Mutating an antibody Fv against MutS

The target is the DNA mismatch repair protein MutS from Acidobacteriota, possibly a single domain of it: MTEDEQPVELPIEDSIDLHTFAPRDIPDVVASYLEAAQEAGFEEVRIIHGRGIGVQKERVRGVLEKSALVEAFEEATPDRGGWGATVVRLARLRSS

The starting Fv, numbered sequentially along each chain, is: VH: EVQLVESGGGLVQPGGSLRLSCAASGFTFSKINMHWVRQAPGKGLEWVAGILGDFLDTYYADSVKGRFTISADTSKNTAYLQMNSLRAEDTAVYYCARYELGPNSLNVYWGQGTLVTVSS VL: DIQMTQSPSSLSASVGDRVTITCRASQDIDDDLAWYQQKPGKAPKLLISWGKTLQSGVPSRFSGSGSGTDFTLTISSLQPEDFATYYCQQYSELPLTFGQGTKVEIK

Modelled complex:
């Protein structure tokens, strides 16, 4: 894995890979990511949680079900990550 | 009552093939989370393959990748393991297992196993 | 891959003894750990999930503890039906991996 060697702010992306986070931190990471992604204007994001028996997938879905930022979510199609990823449609920010 | 019944084991020569079946009953065959786990005589448990999710995604242990294929027929509530290019080290009792996972719960259901012997 | 190292590989004990079996994961698995009991000729039976959650129908003399990398299964007062082989298993990621087993034998 290639890492940045200097302190820079990385731009928010339309996907996040949860494999680099401790399992216990995943709910908070997902919640923070959703806030940042909505602020960045993404309408759809993809959360890559991995392919165990579904432990992290269930934890992610628990956060998504409770989030006011989430309009809908579904399992990714095989070409987008399949079992190991969840596609999330974000709620639109109010414009008026 | 949840029940898993494996079948299809037997004696086969090295290089041969077998197809194992795991018939499921007592639950709705949805939210697929099915696995094959094997146990060589006198040895521990080794995960072999899994089939997961709405799209039936498949995953394999390195020791069987390219030789074994896991599949499922949801209309028959049955999972399968096609085993090709069998080797002596594949000799084992093969169990199918269903993992039922919730946010704070886990149930694992096991069949009674089917013996595969790979021998000249 | 996550390696699971179980200790001891075997032990001899008497009815009524307190038995402790340990399991170490090669990386942090939070509490994604199961304990199984297996008797000869039978499929594994789930005793404990999430490191410490006792499964329905499992006697309260069984308990689990630990999180992260170090886990323990304890049988507080060994009974005749507890002579079996015990396995830990991580289910945090694929491939699913098991400890090598601990055979508990009658002394």
């Amino acid at each position: 894995m290639t890492e940045d060697e200097q302190p820079v702010e990385l731009p928010i992306e339309d996907s996040i890979d949860l494999h680099t986070f401790a399992p216990r931190d995943i709910p908070d990471v997902v919640a923070s990511y959703l806030e940042a992604a909505q602020e960045a204007g993404f309408e759809e994001v993809r959360i890559i949680h991995g392919r165990g028996i579904g432990v992290q997938k269930e934890r992610v879905r628990g956060v998504l079900e409770k989030s006011a930022l989430v309009e809908a979510f579904e399992e990714a199609t095989p070409d987008r990550g399949g079992w190991g990823a969840t596609v999330v449609r974000l709620a639109r920010l109010r414009s008026s | 009552e949840v029940q898993l019944v494996e079948s299809g084991g037997g004696l086969v020569q090295p290089g041969g093939s077998l197809r194992l079946s795991c018939a499921a009953s007592g639950f709705t065959f949805s939210k697929i989370n099915m696995h094959w786990v094997r146990q060589a005589p006198g040895k521990g448990l080794e995960w072999v393959a899994g089939i997961l999710g709405d799209f039936l995604d498949t995953y394999y242990a390195d020791s069987v990748k390219g030789r074994f294929t896991i599949s499922a027929d949801t209309s028959k509530n049955t999972a399968y393991l096609q085993m090709n290019s069998l080797r002596a080290e594949d000799t084992a009792v093969y169990y199918c297992a269903r993992y039922e996972l919730g946010p704070n719960s886990l149930n694992v259901y096991w069949g009674q196993g089917t013996l595969v012997t790979v021998s000249s | 891959d996550i390696q699971m190292t179980q200790s001891p590989s075997s032990l001899s004990a008497s009815v009524g003894d307190r038995v402790t079996i340990t399991c170490r994961a090669s990386q942090d698995i939070d509490d994604d750990l199961a304990w199984y009991q297996q008797k000869p000729g039978k499929a594994p039976k789930l005793l404990i999930s999430w490191g410490k959650t006792l499964q329905s129908g499992v006697p309260s003399r069984f308990s689990g503890s630990g999180s992260g990398t170090d886990f323990t299964l304890t049988i507080s007062s060994l009974q005749p039906e507890d002579f079996a082989t015990y396995y830990c298993q991580q289910y945090s990621e694929l491939p699913l991996t098991f400890g090598q087993g601990t055979k508990v034998e009658i002394k």

Every structure and every effect on binding described here is computed, not measured.

The first step applies heavy D57Y and L101Y to the starting design, which serves as the reference. Heavy D57 touches target W83 and hydrogen-bonds to its backbone, while heavy L101 rests on target I53, G54 and V55. Introduce both mutations and what you get is a predicted decline in binding. The variant has no reliable pose, but two bulky rings may be hard to fit.

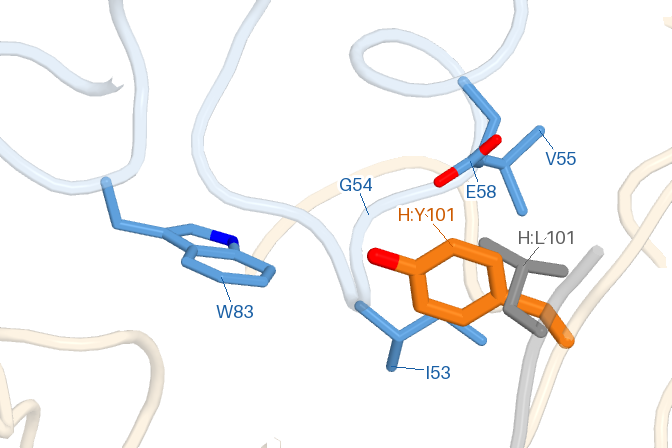
Heavy L101Y is shown near target I53, G54, V55 and E58, with the old side chain gray, the new one orange and target residues blue. Only one of the repeated predictions is pictured each time, with dashes for its possible hydrogen bonds; the description keeps to bonds found in a majority of the models.

The next step pairs heavy Y59S with light E93Y. The heavy tyrosine lies against target R51, and the light glutamate grazes target G52. The pair renders the binder neither more nor less potent in the prediction, so the reference stays. The serine keeps no steady contact and light Y93 reaches target Q56, perhaps trading one modest contact for another.

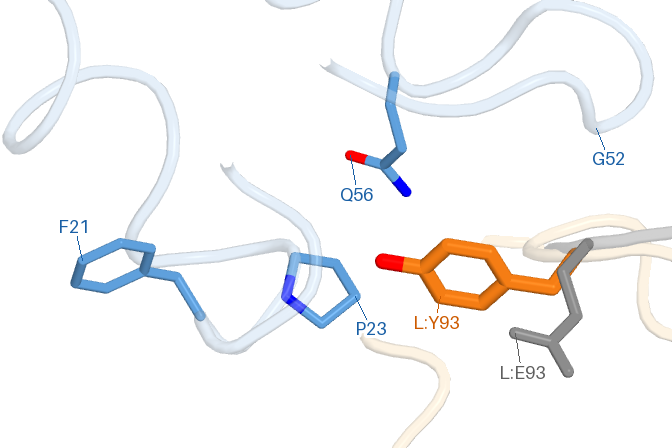
Light E93Y is shown with target F21, P23, G52 and Q56.

Heavy L52I, F55G and L101P alter residues that touch, respectively, target W83, E75 through P78, and I53 through V55. Predicted affinity is about level with the reference, which is kept. The isoleucine still meets W83, the glycine only brushes E75, and the proline touches G54, V55 and E58. Light-chain salt bridges to target R24 and R59 also vanish, and the contacts do not explain why these losses cost so little.

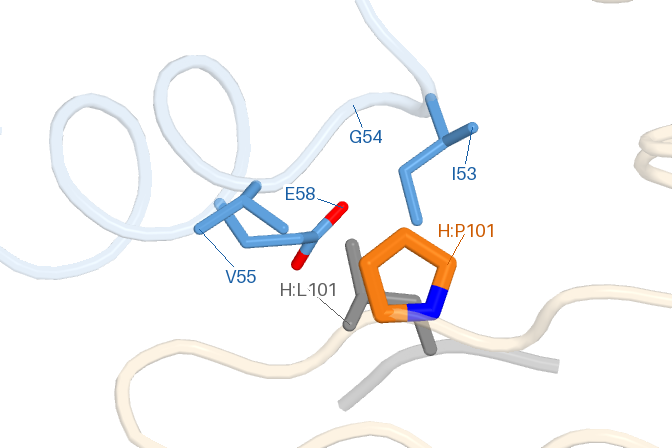
Heavy L101P is shown with target I53, G54, V55 and E58.

Heavy Y59G removes the ring beside target R51, while light L96F enlarges a side chain touching target I53. Relative to the reference, this variant is expected to bind worse. It cannot be placed with confidence. Since the heavy tyrosine is dispensable in the earlier serine variant, crowding around I53 is a plausible cause, though the flexibility of glycine may contribute.

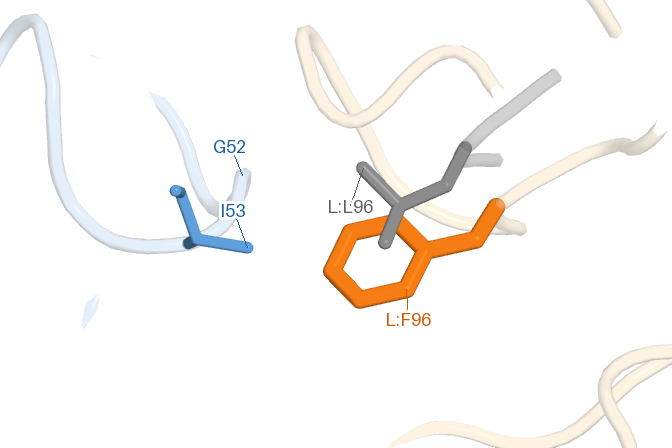
Light L96F is shown with target G52 and I53.

Heavy L52R and F55R replace the nonpolar groups lying on target W83 and on target E75 through P78. Introduce the two arginines and the result is a steep decline in predicted binding. No dependable pose emerges. Burying two charges probably costs more than the nearby acid E75 can repay.

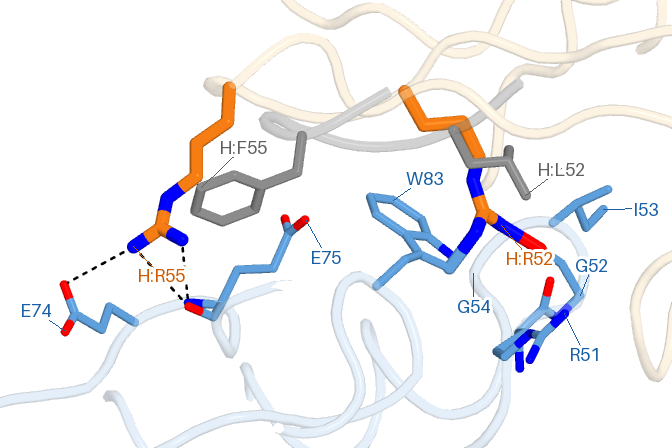
Heavy L52R and F55R are shown with target R51, I53, E74, E75 and W83.

Heavy N33E and L106Q come with light D30Y. The asparagine hydrogen-bonds to the backbone of target I53, the leucine skims that residue, and the aspartate touches target P23. Together the mutations render the binder less potent, as modelled. The pose is uncertain, but glutamate cannot donate a hydrogen bond as asparagine can, and added polarity may suit the surroundings of I53 poorly.

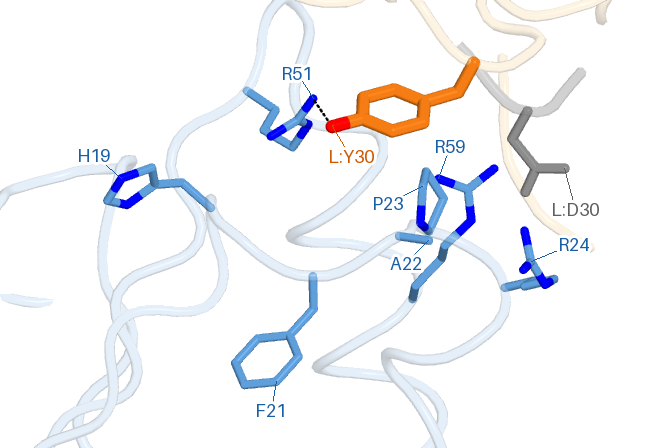
Light D30Y is shown with target F21, A22, P23 and R24.

Heavy L52N and Y59R change the partners of target W83 and R51. The variant shows rough parity in predicted affinity and is not carried forward. Both contacts persist, although the arginine now sits beside a like charge. Heavy K31 and D57 gain salt bridges to target E75 and R51, which may offset that repulsion and the loss of the hydrogen bond from heavy D57 to target W83.

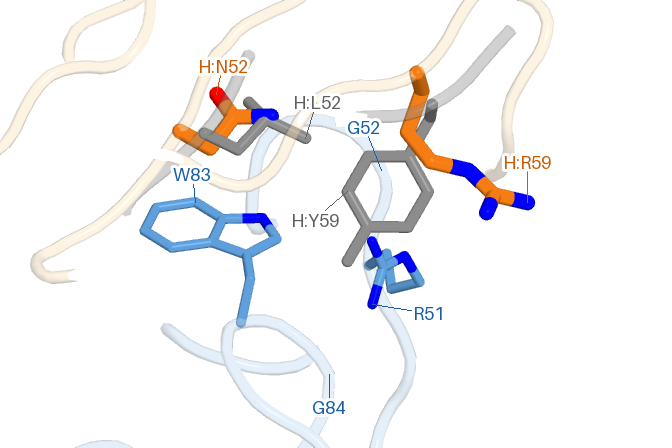
Heavy L52N and Y59R are shown with target R51, G52, W83 and G84.

Heavy L101P and N104Y both fall in CDR-H3, where the leucine covers target I53 through V55 and the asparagine has no lasting contact. Relative to the reference, the pair is predicted to bind better, and this variant becomes the reference. The proline keeps the leucine's partners, and the tyrosine lies against target R59. Between them, heavy P103 now rests on target E58 and R59 and makes a backbone hydrogen bond to the latter. The light chain gives up a salt bridge to target R59 and some contact with V55. A stiffer loop with an aromatic anchor plausibly fits this target helix better.

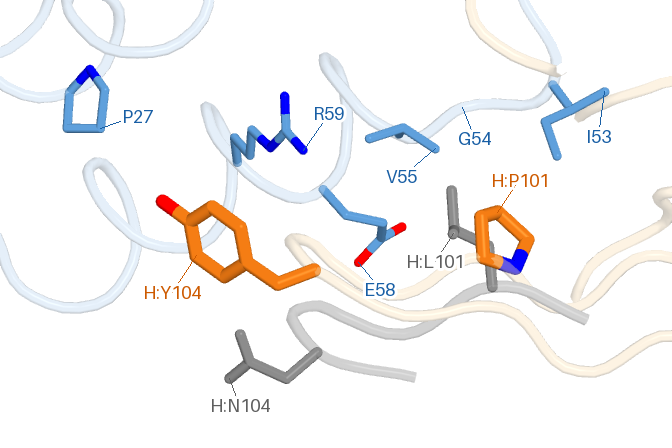
Heavy L101P and N104Y are shown with target I53, G54, V55, E58 and R59.

On that background come heavy D54H, heavy Y59R and light S92D. The aspartate makes a backbone hydrogen bond to target E75 despite their like charges, the tyrosine touches target R51, and the serine grazes target G52. Introduce all three and predicted binding improves, giving a new reference. Heavy H54 keeps the hydrogen bond without the repulsion, and light D92 gains a salt bridge to target R51 and a backbone hydrogen bond with G52. The new arginine has no steady partner, and heavy D57 loses both its closeness to target E75 and its hydrogen bond to W83. Better charge matching is a likely reason, although no single mutation can be credited.

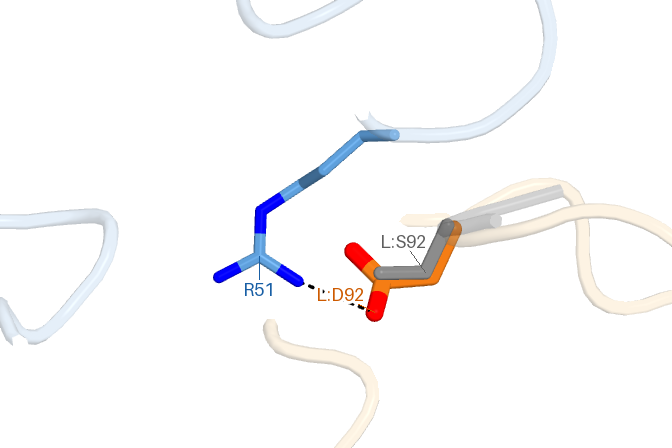
Light S92D is shown with target R51.

Heavy N33Y, heavy P101R and light D32T alter, in turn, the hydrogen bond to target I53, the cover over target I53 through V55, and a salt bridge to target R59. They render the binder far less potent in the prediction. No trustworthy pose remains, and large side chains may simply lack room against this loop.

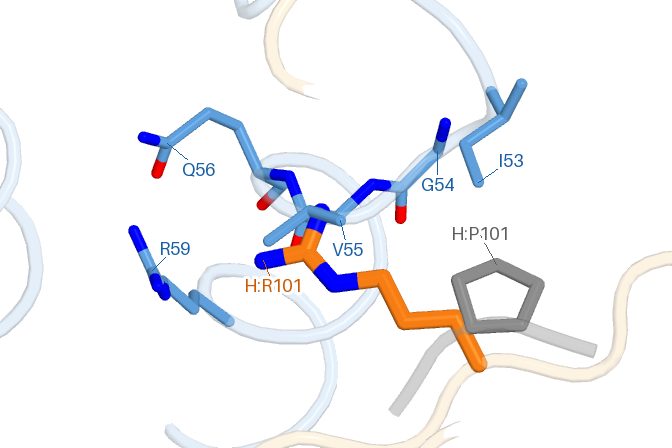
Heavy P101R is laid onto the earlier design's pose beside target I53, G54, V55, Q56 and R59.

Heavy F55I and light Y91K remove two rings, the first lying along target E75 through P78 and the second on target I53 and V55. The variant suffers a large loss of predicted affinity. Its placement is unresolved, but a lysine charge against two aliphatic side chains is a likely liability.

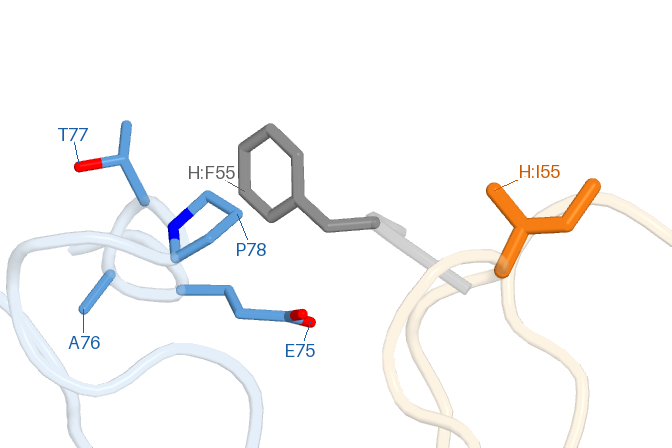
Heavy F55I is laid onto the earlier design's pose beside target E75, A76, T77 and P78.

Heavy N33M, G53Y and P103Y follow. The asparagine bonds to the backbone of target I53, the glycine brushes target E75 and W83, and the proline sits on target E58 and R59. Relative to the reference, this variant is expected to bind far worse. With no reliable pose, a lost hydrogen bond, crowding and a reshaped loop all remain possible causes.

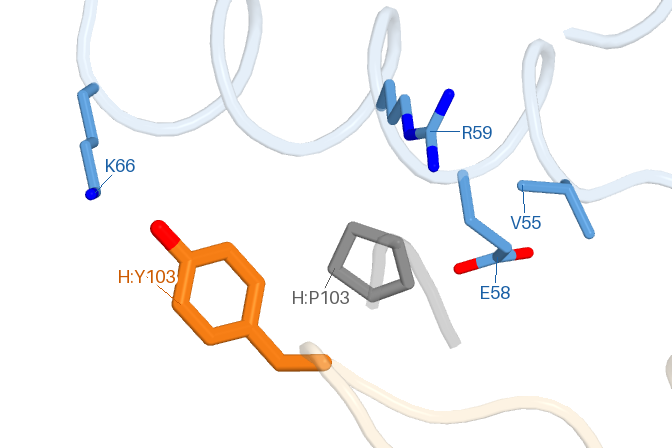
Heavy P103Y is laid onto the earlier design's pose beside target V55, E58, R59 and K66.

Heavy L52I and Y104V change side chains that touch target W83 and R59, respectively. Introduce them and what you get is weaker predicted binding. The isoleucine still meets W83, but the valine finds no steady partner, and heavy P103 loses its hold on target E58 and R59. This suggests that the tyrosine helps seat its neighbor on the helix.

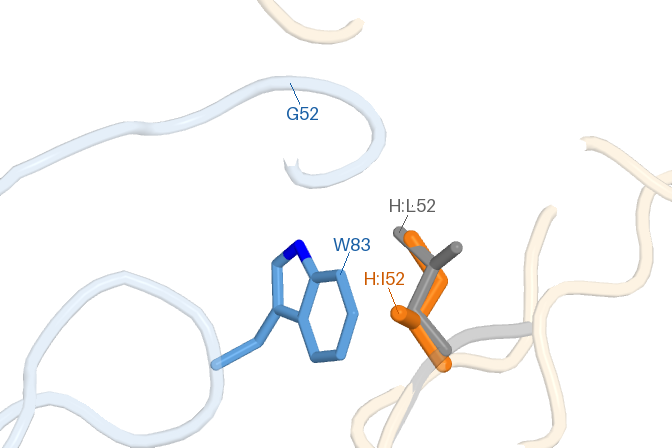
Heavy L52I is shown with target G52 and W83.

Heavy P101A and G102T are combined with light Y91R. The proline and tyrosine both touch target I53 and V55, while the glycine skims target V55 and E58. The combination renders the binder much less potent, as computed. No pose is convincing. As with light Y91K, a charge replaces a ring on a nonpolar patch, though the altered heavy loop may share the blame.

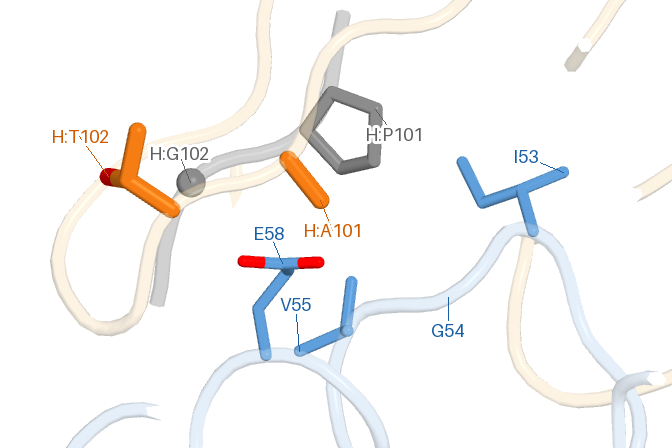
Heavy P101A and G102T are shown with target I53, G54, V55 and E58.

Heavy P101I and Y104V replace the proline on target I53 through V55 and the ring on target R59. The variant shows a loss of predicted affinity. The isoleucine keeps the proline's contacts and adds target E58, and light W50 returns to target V55. However, the valine again lacks a steady contact and heavy P103 again disengages, strengthening the case for tyrosine at heavy 104.

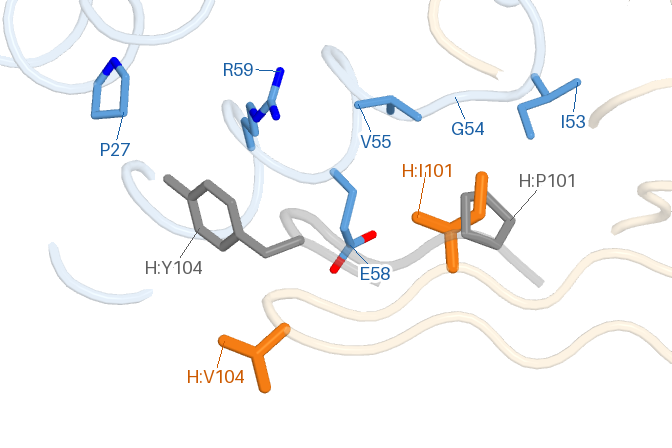
Heavy P101I and Y104V are shown with target I53, G54, V55, E58 and R59.

Heavy F55G and P101S shrink the residues covering target E75 through P78 and I53 through V55. Relative to the reference, the pair is predicted to bind far worse. The glycine has no lasting contact, the serine touches only V55, and heavy H54 loses its hydrogen bond to target E75. Heavy F55G is tolerated earlier alongside proline at heavy 101, so weakening both patches at once may be the problem.

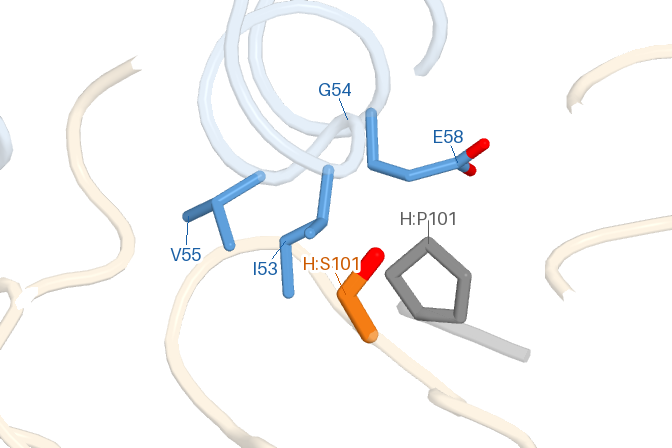
Heavy P101S is shown with target I53, G54, V55 and E58.

Heavy F55Y adds a hydroxyl to the ring on target E75 through P78, and heavy D57E lengthens the acid touching target W83. Introduce both and the result is an improvement in predicted binding, so this variant becomes the reference. The tyrosine rests on target T77 and P78. The glutamate touches target G82 and W83 and restores the hydrogen bond to the W83 backbone. Its longer reach may outweigh a renewed closeness to the like charge of target E75.

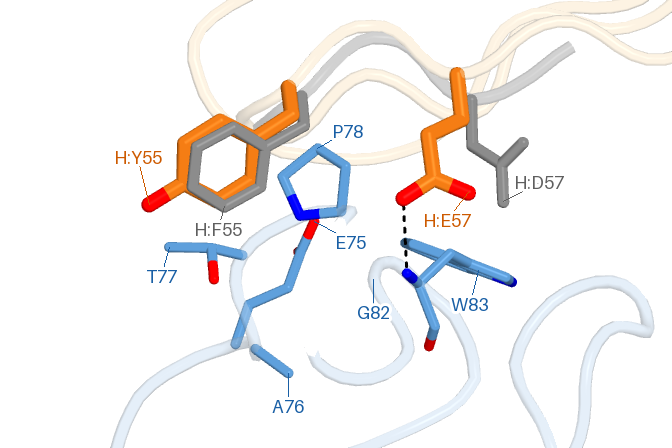
Heavy F55Y and D57E are shown with target E75, T77, P78, G82 and W83.

Heavy G102R and light D32N alter residues that now only graze the target, the glycine at V55 and E58 and the aspartate at V55, Q56 and R59. They leave predicted potency about where it is, and the reference stands. Both new residues remain marginal contacts, which probably explains the indifference, although heavy P101 now also touches target E58.

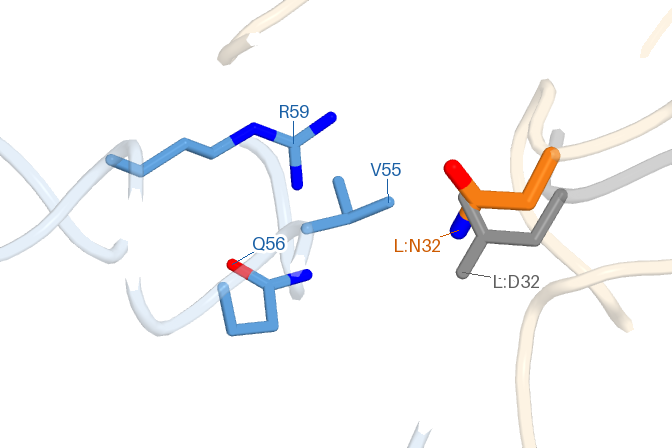
Light D32N is shown with target V55, Q56 and R59.

The best design carries heavy D54H, F55Y, D57E, Y59R, L101P and N104Y with light S92D. It is predicted to bind far better than the start, with moderate confidence in the modelled interface. Its sequence is: VH: EVQLVESGGGLVQPGGSLRLSCAASGFTFSKINMHWVRQAPGKGLEWVAGILGHYLETRYADSVKGRFTISADTSKNTAYLQMNSLRAEDTAVYYCARYEPGPYSLNVYWGQGTLVTVSS VL: DIQMTQSPSSLSASVGDRVTITCRASQDIDDDLAWYQQKPGKAPKLLISWGKTLQSGVPSRFSGSGSGTDFTLTISSLQPEDFATYYCQQYDELPLTFGQGTKVEIK

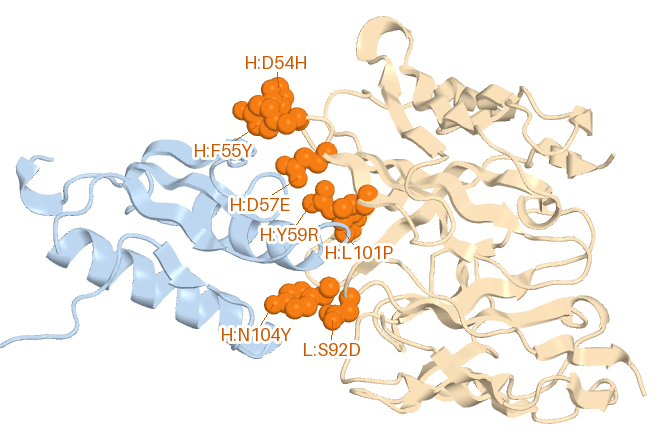
The whole final complex is shown with the target pale blue, the binder pale orange and side chains that differ from the start as orange spheres.

The predictions favor a binder that surrounds target I53 through V55 with uncharged, closely fitting side chains: heavy Y99 and P101, light Y91 and L96, and heavy N33 for a hydrogen bond to the target backbone. At target E58 and R59, they favor proline at heavy 103 supported by tyrosine at heavy 104. From target E75 to W83, they favor heavy L52, histidine at heavy 54, a ring at heavy 55 and an acid at heavy 57 that reaches the W83 backbone. An acid at light 92 may complement target R51, though its salt bridge does not persist in the final model.

The predictions disfavor variants with positive charge at light 91 or at heavy 52 and 55 together, a replacement for heavy N33, extra bulk around target I53, or valine in place of heavy Y104. Because every mutation comes in a combination, these preferences are inferences, firmest where different variants agree.